# Minibinder substitutions against a Lactobacillales PTS protein

The target is the N-acetylglucosamine and glucose PTS component EIICBA from Lactobacillales, possibly just one domain of it.

Target sequence: MFGFKKKDSTVKLFAPVDGEFVKIEKVSDPVFSEKAMGDGFAVRPSCSTIVSPVSATIKSIFRTKHAIGLVTNSKIEILLHMGLDTVELNGAPFKISVHEGDQVAAGDVLGSMNIDYITEHDKDPIVITILTNMDLIQNFSTNTSGKVKAGDEVGKAVLK

Starting minibinder: SFEDLVEELMEELGLGVSVKASRSSYIVVVRKGEKRFVFMFPKKEVEEHMEEDVEEILEAVLQ

Folding the sequences together gives this model.
């Protein structure tokens, strides 16, 4: 028994962008708001810089650059989805500055999102953070509202 | 349909699959043992790119 470390049962989640906190139930696409992809939260962005919402390894960067998959040391899988319907923009508004396999801390810059380009093309720039493997999670909660800055702690996931 | 094609192919490979749709995307989750793969493909003009989409899934899950 001596010398064993207990596995952390809690993963903290942070705002990926400056803006206004939005409960996932208020996202306008039902695949997110009905939690079909998992539980999570959103931020309506006020700034272009995107940071990691979690300390993790970059698992995937989608071909259209609108989403990034991350995996924590505790195997929680996070999808960072930038905007709604932005798959249709074929990467134009996104600059990604990390690569698959990179290790990032919460708050590390992942890239940027051109909000004006997205809104000029009639898309919603809301940024959604989704826990995609909820079967590992006992409880997910957020306890913030209103304005947030990138890297602010906004919630936590408690592991089963 | 794209959904039916993907589901049929993953079943033939013995892999778990879920295909969901947002208003603009097909969202495909494939399970291979303990590994999970998540893909998103545009719905727009899916018949023109669905063969490429399926190849992307197969390349990832068969390695």

All structures and binding outcomes here are computed predictions, not measurements.

## 1. Binder positions 24, 27 and 40

Let's talk about asparagine in place of Ser24, leucine in place of Ile27 and alanine in place of Met40. The mutant is predicted to bind far worse than the parent sequence, here the starting design, and has no reliable bound structure.

In the parent, loop residue Ser24 hydrogen-bonds to the target's Asp85, and Ile27 lies against its Val31 and Met37. Met40 reaches the target's Phe62, His66, Leu79 and His81. Alanine probably leaves that site underfilled, though any of the three substitutions could contribute.

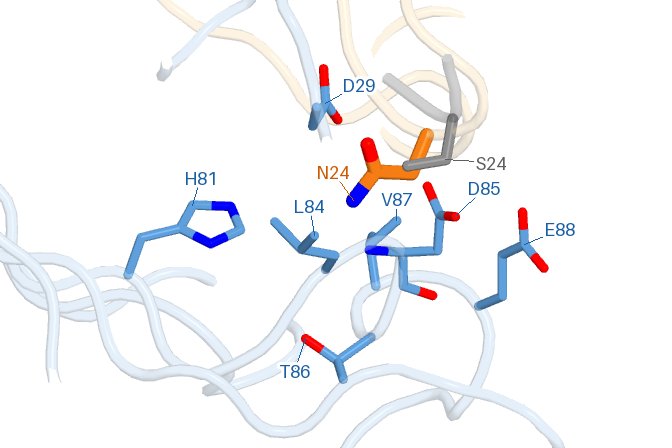
Asparagine (orange) in place of Ser24 (gray), with target residues including Asp85 and Glu88 in blue. Dashes in these pictures mark polar contacts in a single prediction; the discussion ignores those that don't recur across predictions.

## 2. Binder positions 22, 40 and 56

Arginine in place of Ser22, with tyrosine in place of Met40 and tryptophan in place of Glu56, is likely a large setback. The model cannot place this mutant with confidence.

Tryptophan cannot keep Glu56's salt bridge to the target's Arg63. Arginine may crowd the target's Val31, which Ser22 touches, and a rigid tyrosine ring may fit poorly where methionine can bend.

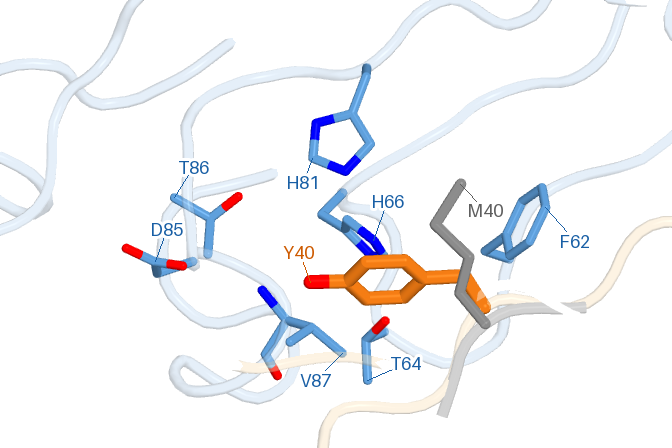
Tyrosine in place of Met40, overlaid on the parent's pose near the target's Phe62, His66 and His81.

## 3. Binder positions 22 and 38

For alanine in place of Ser22 and isoleucine in place of Val38, the predicted effect on binding is favorable. This mutant becomes the parent sequence.

On the third strand, Val38 only grazes the target's Phe62, whereas isoleucine, one carbon longer, rests against both Phe62 and Thr132. Ala22 keeps the contact with the target's Val31 while shedding a polar hydroxyl. Better nonpolar packing plausibly outweighs a lost salt bridge between binder Arg23 and target Asp29.

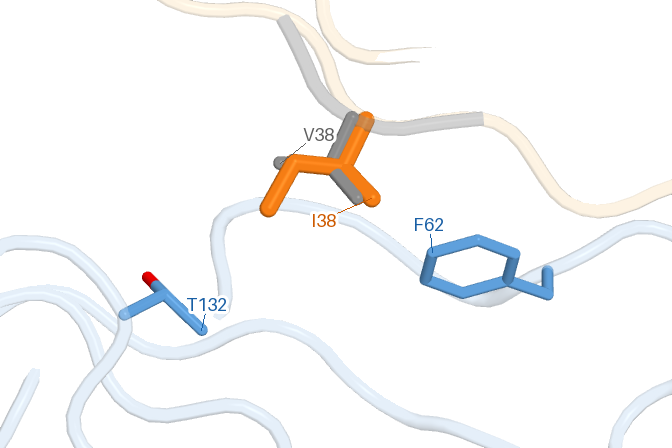
Isoleucine in place of Val38, with the target's Phe62 and Thr132.

## 4. Binder positions 27 and 41

Leucine in place of Ile27, together with tryptophan in place of Phe41, is expected to weaken binding sharply. No dependable complex emerges.

Ile27 meets the target's Val31 and Met37 from the second strand, and leucine branches differently and is generally less suited to strands. Phe41 hardly reaches the target's Val87, so a larger ring might instead disturb the binder's own packing.

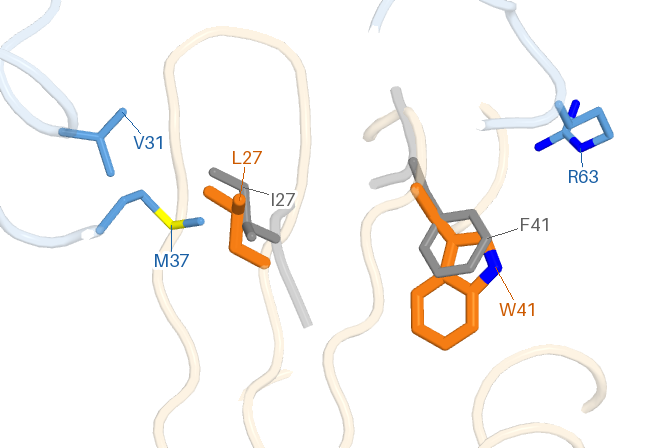
Leucine in place of Ile27 and tryptophan in place of Phe41, with the target's Val31, Met37 and Arg63.

## 5. Binder positions 38 and 42

Consider glutamine in place of Ile38 and threonine in place of Pro42. Together they are predicted to hurt binding badly, leaving the binder's placement uncertain.

In the parent, Ile38 contacts the target's Phe62 and Thr132, and Pro42 its Val87. Both substitutions bring polar groups to largely nonpolar contacts, and losing proline also loosens the backbone. Either could explain the decline.

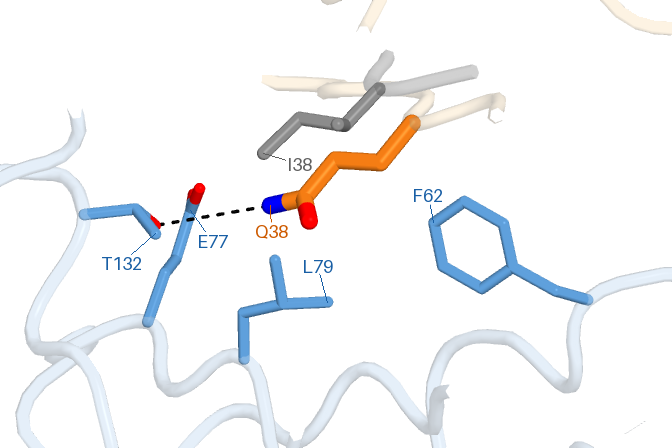
Glutamine in place of Ile38, with the target's Phe62, Leu79 and Thr132.

## 6. Binder positions 22 and 38

Tyrosine in place of Ala22, paired with valine in place of Ile38, is likely a major step back.

Tyr22 spreads beyond the target's Val31 to Pro30 and Ala36, but the binder shifts. Val38 meets the target's Met37 instead of Phe62 and Thr132, and binder Arg23 loses hydrogen bonds to the target's Ser28 and Asp29. The ring may gain its contacts by pushing the loop out of position.

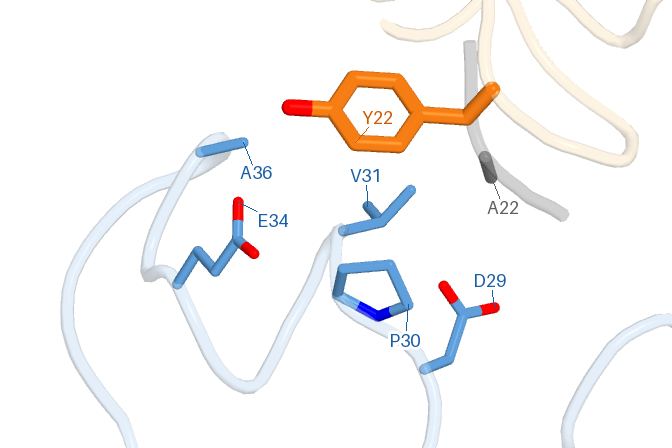
Tyrosine in place of Ala22, with the target's Pro30, Val31 and Ala36.

## 7. Binder positions 20, 25 and 29

With leucine in place of Lys20, glutamate in place of Ser25 and methionine in place of Val29, the computed effect is favorable for binding. All three are carried into the new parent sequence.

On the first strand, Leu20 keeps lysine's contacts with the target's Ala36 and Met37 and adds Val31, without bringing a charge to this greasy patch. On the second, Glu25 hydrogen-bonds to the target's His66 and His81 and lies against Val87, which serine only brushes. Met29 reaches the target's Met37, where valine has no lasting contact. Binder Arg36 also moves its salt bridge from target Glu77 to Asp135. The gain cannot be assigned to one substitution.

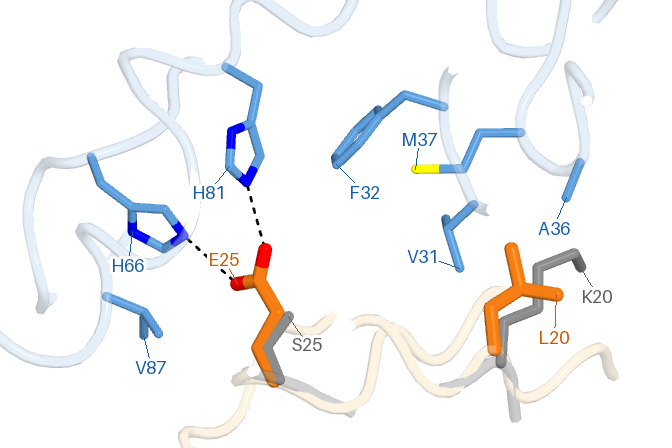
Leucine in place of Lys20 and glutamate in place of Ser25, with the target's Val31, Met37, His66 and His81.

## 8. Binder positions 21 and 40

Tyrosine in place of Ala21, along with tryptophan in place of Met40, is expected to weaken binding greatly.

Position 21 only skims the target's Val31 with either side chain. Trp40 keeps the target's Phe62, His66 and Leu79 but loses Ala67 and His81, and binder Met29 comes off target Met37. As with tyrosine at 40, an aromatic ring may be too bulky for this site.

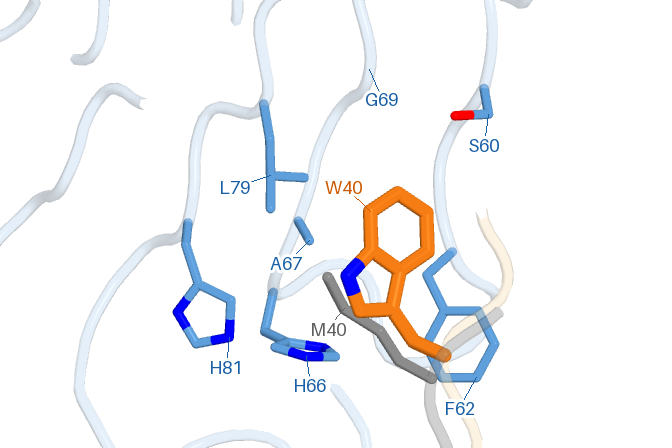
Tryptophan in place of Met40, with the target's Phe62, His66, Leu79 and His81.

## 9. Binder positions 21 and 38

Take valine in place of Ala21 and alanine in place of Ile38. In the prediction, the pair hurts binding severely.

Val21, like alanine, is at the margin of the target's Val31. Ala38 gives up the target's Thr132 and scarcely reaches Phe62. The shortened side chain is the more evident cause, consistent with position 38 needing isoleucine's reach.

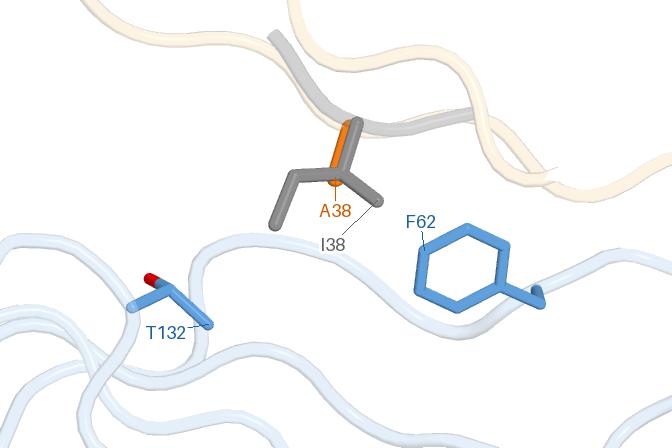
Alanine in place of Ile38, with the target's Phe62 and Thr132.

## 10. Binder positions 24 and 42

Asparagine in place of Ser24, with leucine in place of Pro42, is likely a setback.

Ser24 hydrogen-bonds to the target's Asp85 and Glu88. Asparagine keeps the Glu88 bond but binds Asp85 through its backbone. Leu42 moves from the target's Val87 to Glu88, a poorer match for a hydrocarbon. Binder Glu45 and Glu56 also lose their salt bridges to target Arg63, so the cost may be spread out.

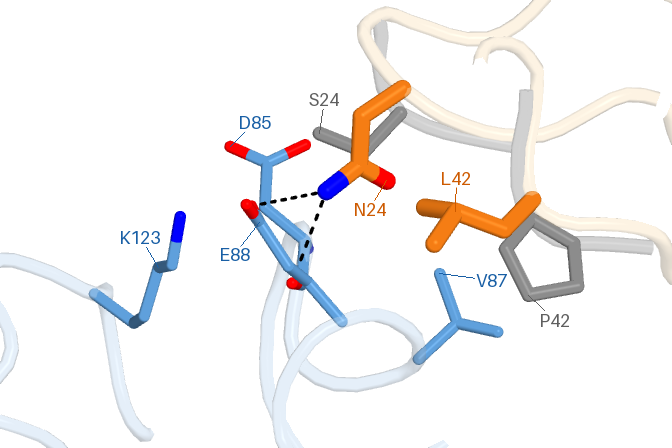
Asparagine in place of Ser24 and leucine in place of Pro42, with the target's Asp85, Val87 and Glu88.

## 11. Binder positions 22 and 36

For lysine in place of Ala22 and lysine in place of Arg36, the predicted effect is strongly unfavorable.

Arg36 makes a backbone hydrogen bond with the target's Lys59, lies along Glu77 and Asn133, and pairs with Asp135. Lysine keeps the charge but retains only faint contact, suggesting that arginine's broad, flat tip matters. Lys22 gains a salt bridge to the target's Asp29, yet binder Leu20 lifts off the target's Val31, Ala36 and Met37.

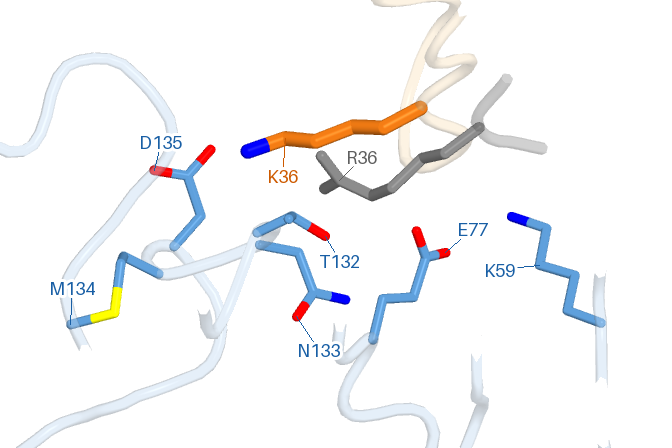
Lysine in place of Arg36, with the target's Lys59, Glu77, Asn133 and Asp135.

## 12. Binder positions 25, 29 and 56

Glutamine in place of Glu25, isoleucine in place of Met29 and glutamine in place of Glu56 are together expected to weaken binding.

Gln25 preserves the hydrogen bonds to the target's His66 and His81, so these do not require a charge. The visible losses lie elsewhere: the shorter Ile29 nearly loses the target's Met37, and neutral Gln56, on the third helix, gives up the salt bridge to its Arg63.

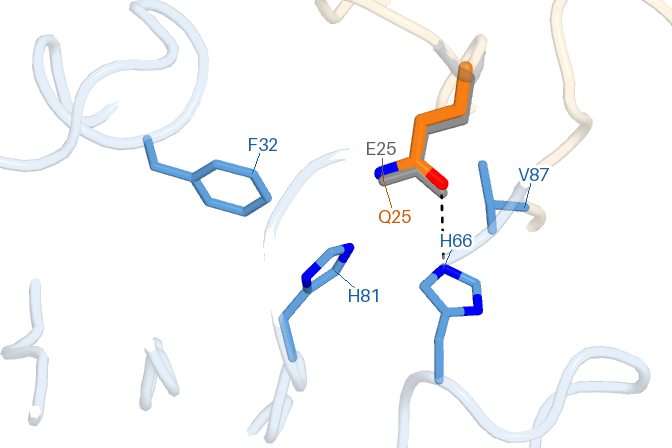
Glutamine in place of Glu25, with the target's His66, His81 and Val87.

## 13. Binder positions 22, 27 and 39

Let's look at arginine in place of Ala22, phenylalanine in place of Ile27 and leucine in place of Phe39. This combination is predicted to hurt binding heavily, and yields no trustworthy pose.

Ala22 and Ile27 sit against the target's Val31 and Met37 respectively, and enlarging both may overcrowd that patch. Phe39 has little contact with the target's Phe62, so its replacement could act through the binder's fold.

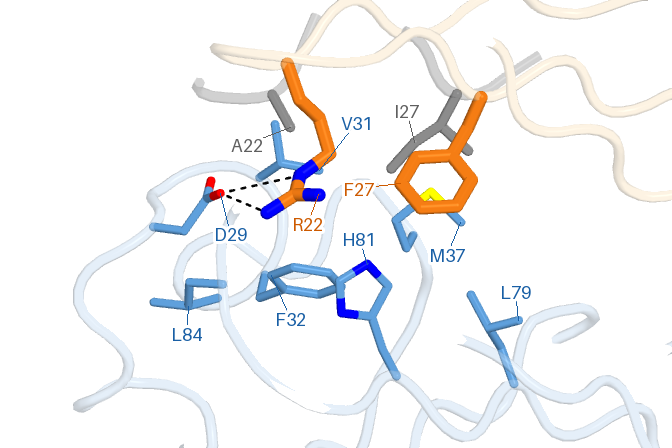
Arginine in place of Ala22 and phenylalanine in place of Ile27, with the target's Val31, Phe32 and Met37.

## 14. Binder positions 10 and 42

Threonine in place of Met10, with phenylalanine in place of Pro42, is likely a substantial setback.

Position 10, in the first helix, stays clear of the target either way. Phe42 keeps the target's Val87 and adds Glu88, while binder Glu45 loses target Arg63. These contacts do not explain so large a drop. Proline's backbone restraint or the helix's internal packing may be involved.

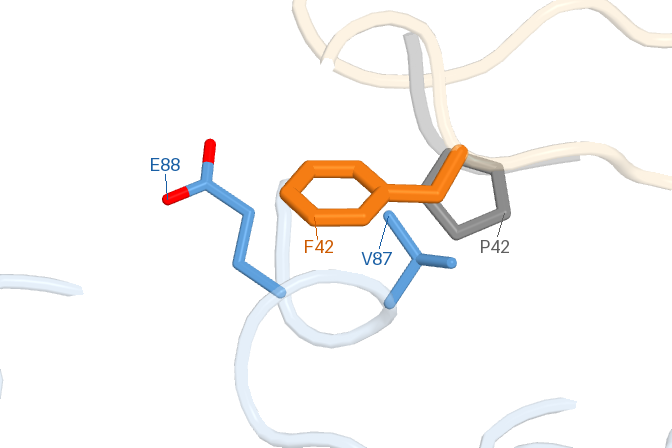
Phenylalanine in place of Pro42, with the target's Val87 and Glu88.

## 15. Binder positions 20 and 41

With serine in place of Leu20 and tyrosine in place of Phe41, the modelled effect is unfavorable for binding.

Ser20 holds on to the target's Val31 but loses Ala36 and Met37, probably because it is too small and polar to cover them. Tyr41 drops phenylalanine's marginal contact with the target's Arg63, and binder Glu56 loses its salt bridge there.

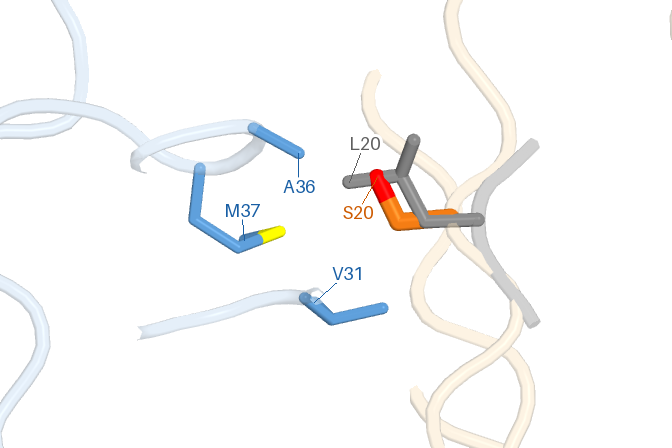
Serine in place of Leu20, with the target's Val31, Ala36 and Met37.

## 16. Binder positions 22 and 38

Methionine in place of Ala22, plus threonine in place of Ile38, is expected to weaken binding markedly.

Met22 extends past the target's Val31 to Phe32, but neighboring binder Arg23 loses its hydrogen bonds to target Ser28 and Asp29, as it does with tyrosine at 22. Thr38 keeps the target's Phe62 and loses Thr132. An overfilled position 22 and an underfilled position 38 may both contribute.

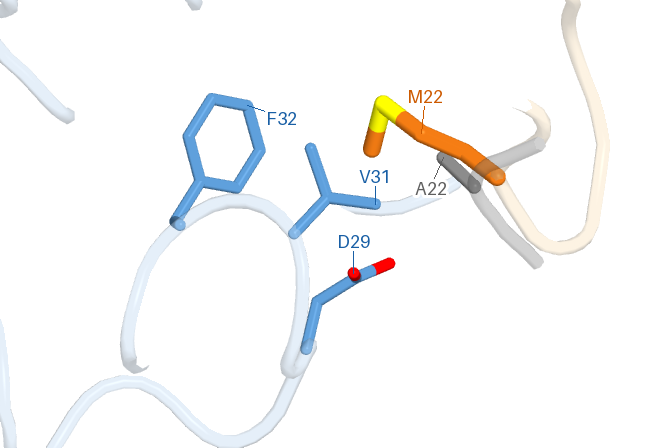
Methionine in place of Ala22, with the target's Asp29, Val31 and Phe32.

## 17. Binder positions 20, 41 and 42

Now take isoleucine in place of Leu20, glutamate in place of Phe41 and isoleucine in place of Pro42. They are predicted to do great harm to binding.

Glu41 forms new hydrogen bonds to the target's Arg63 backbone and Thr64, but the binder shifts. Ile20 retains only the target's Met37, Ile42 leaves its Val87, and binder Arg23 and Arg36 both lose backbone hydrogen bonds. The new polar contacts apparently cannot repay these losses.

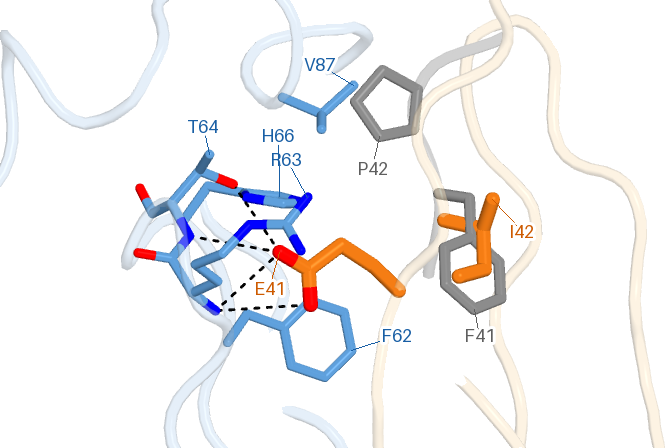
Glutamate in place of Phe41 and isoleucine in place of Pro42, with the target's Arg63, Thr64 and Val87.

## 18. Binder positions 40 and 53

Leucine in place of Met40, with tyrosine in place of Asp53, is likely an improvement. Both substitutions are kept.

Leu40 holds the target's Phe62 and His66 but gives up Ala67, Leu79 and His81. Tyr53, like aspartate, only grazes the target's Arg63. Binder Arg23 regains its salt bridge to target Asp29, while binder Glu45 loses one to target Arg63. The contacts do not clearly explain the gain, though leucine may fill the site with less flexibility to lose than methionine.

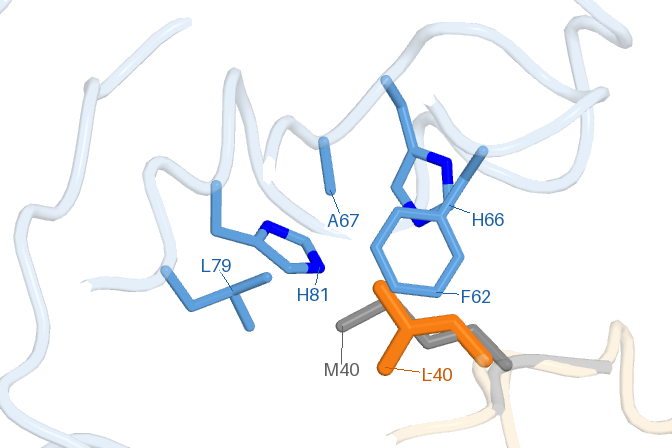
Leucine in place of Met40, with the target's Phe62, His66, Leu79 and His81.

## What the target wants from a binder

The best design combines the substitutions of mutants 3, 7 and 18. It has a confidently modelled interface and is predicted to bind far better than the starting design.

Final sequence: SFEDLVEELMEELGLGVSVLAARSEYIVMVRKGEKRFIFLFPKKEVEEHMEEYVEEILEAVLQ

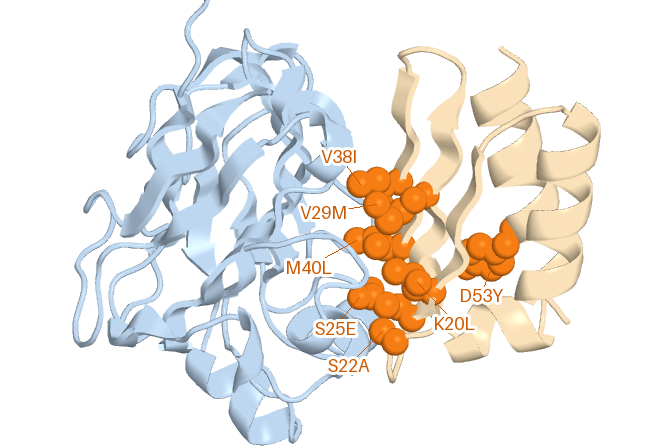
The final complex, with the target in pale blue, the binder in pale orange and side chains that differ from the start as orange spheres.

Every mutant carries several substitutions, so preferences at single positions are inferences. The predictions favor closely fitted aliphatic side chains over two target patches. Binder Leu20, a small Ala22 and Ile27 cover the patch formed by Val31, Ala36 and Met37. Binder Ile38 and a medium-sized residue at 40, such as leucine, meet the patch around Phe62. Binder Pro42 is favored against target Val87.

Around these, the predictions favor matched polar partners: binder Arg23 for target Asp29 and Asp85, Ser24 for target Asp85 and Glu88, and a long hydrogen-bonding residue such as Glu25 for target His66 and His81. At the edges, binder Arg36, Lys44 and Glu56 pair with target Asp135, Glu88 and Arg63 respectively.

The predictions argue against long or bulky residues at binder position 22, smaller or polar ones at 38, alanine or aromatic rings at 40, and replacing Ile27, Arg36, Phe41 or Pro42. A new contact appears to be worth little if it pulls the binder away from those it already makes.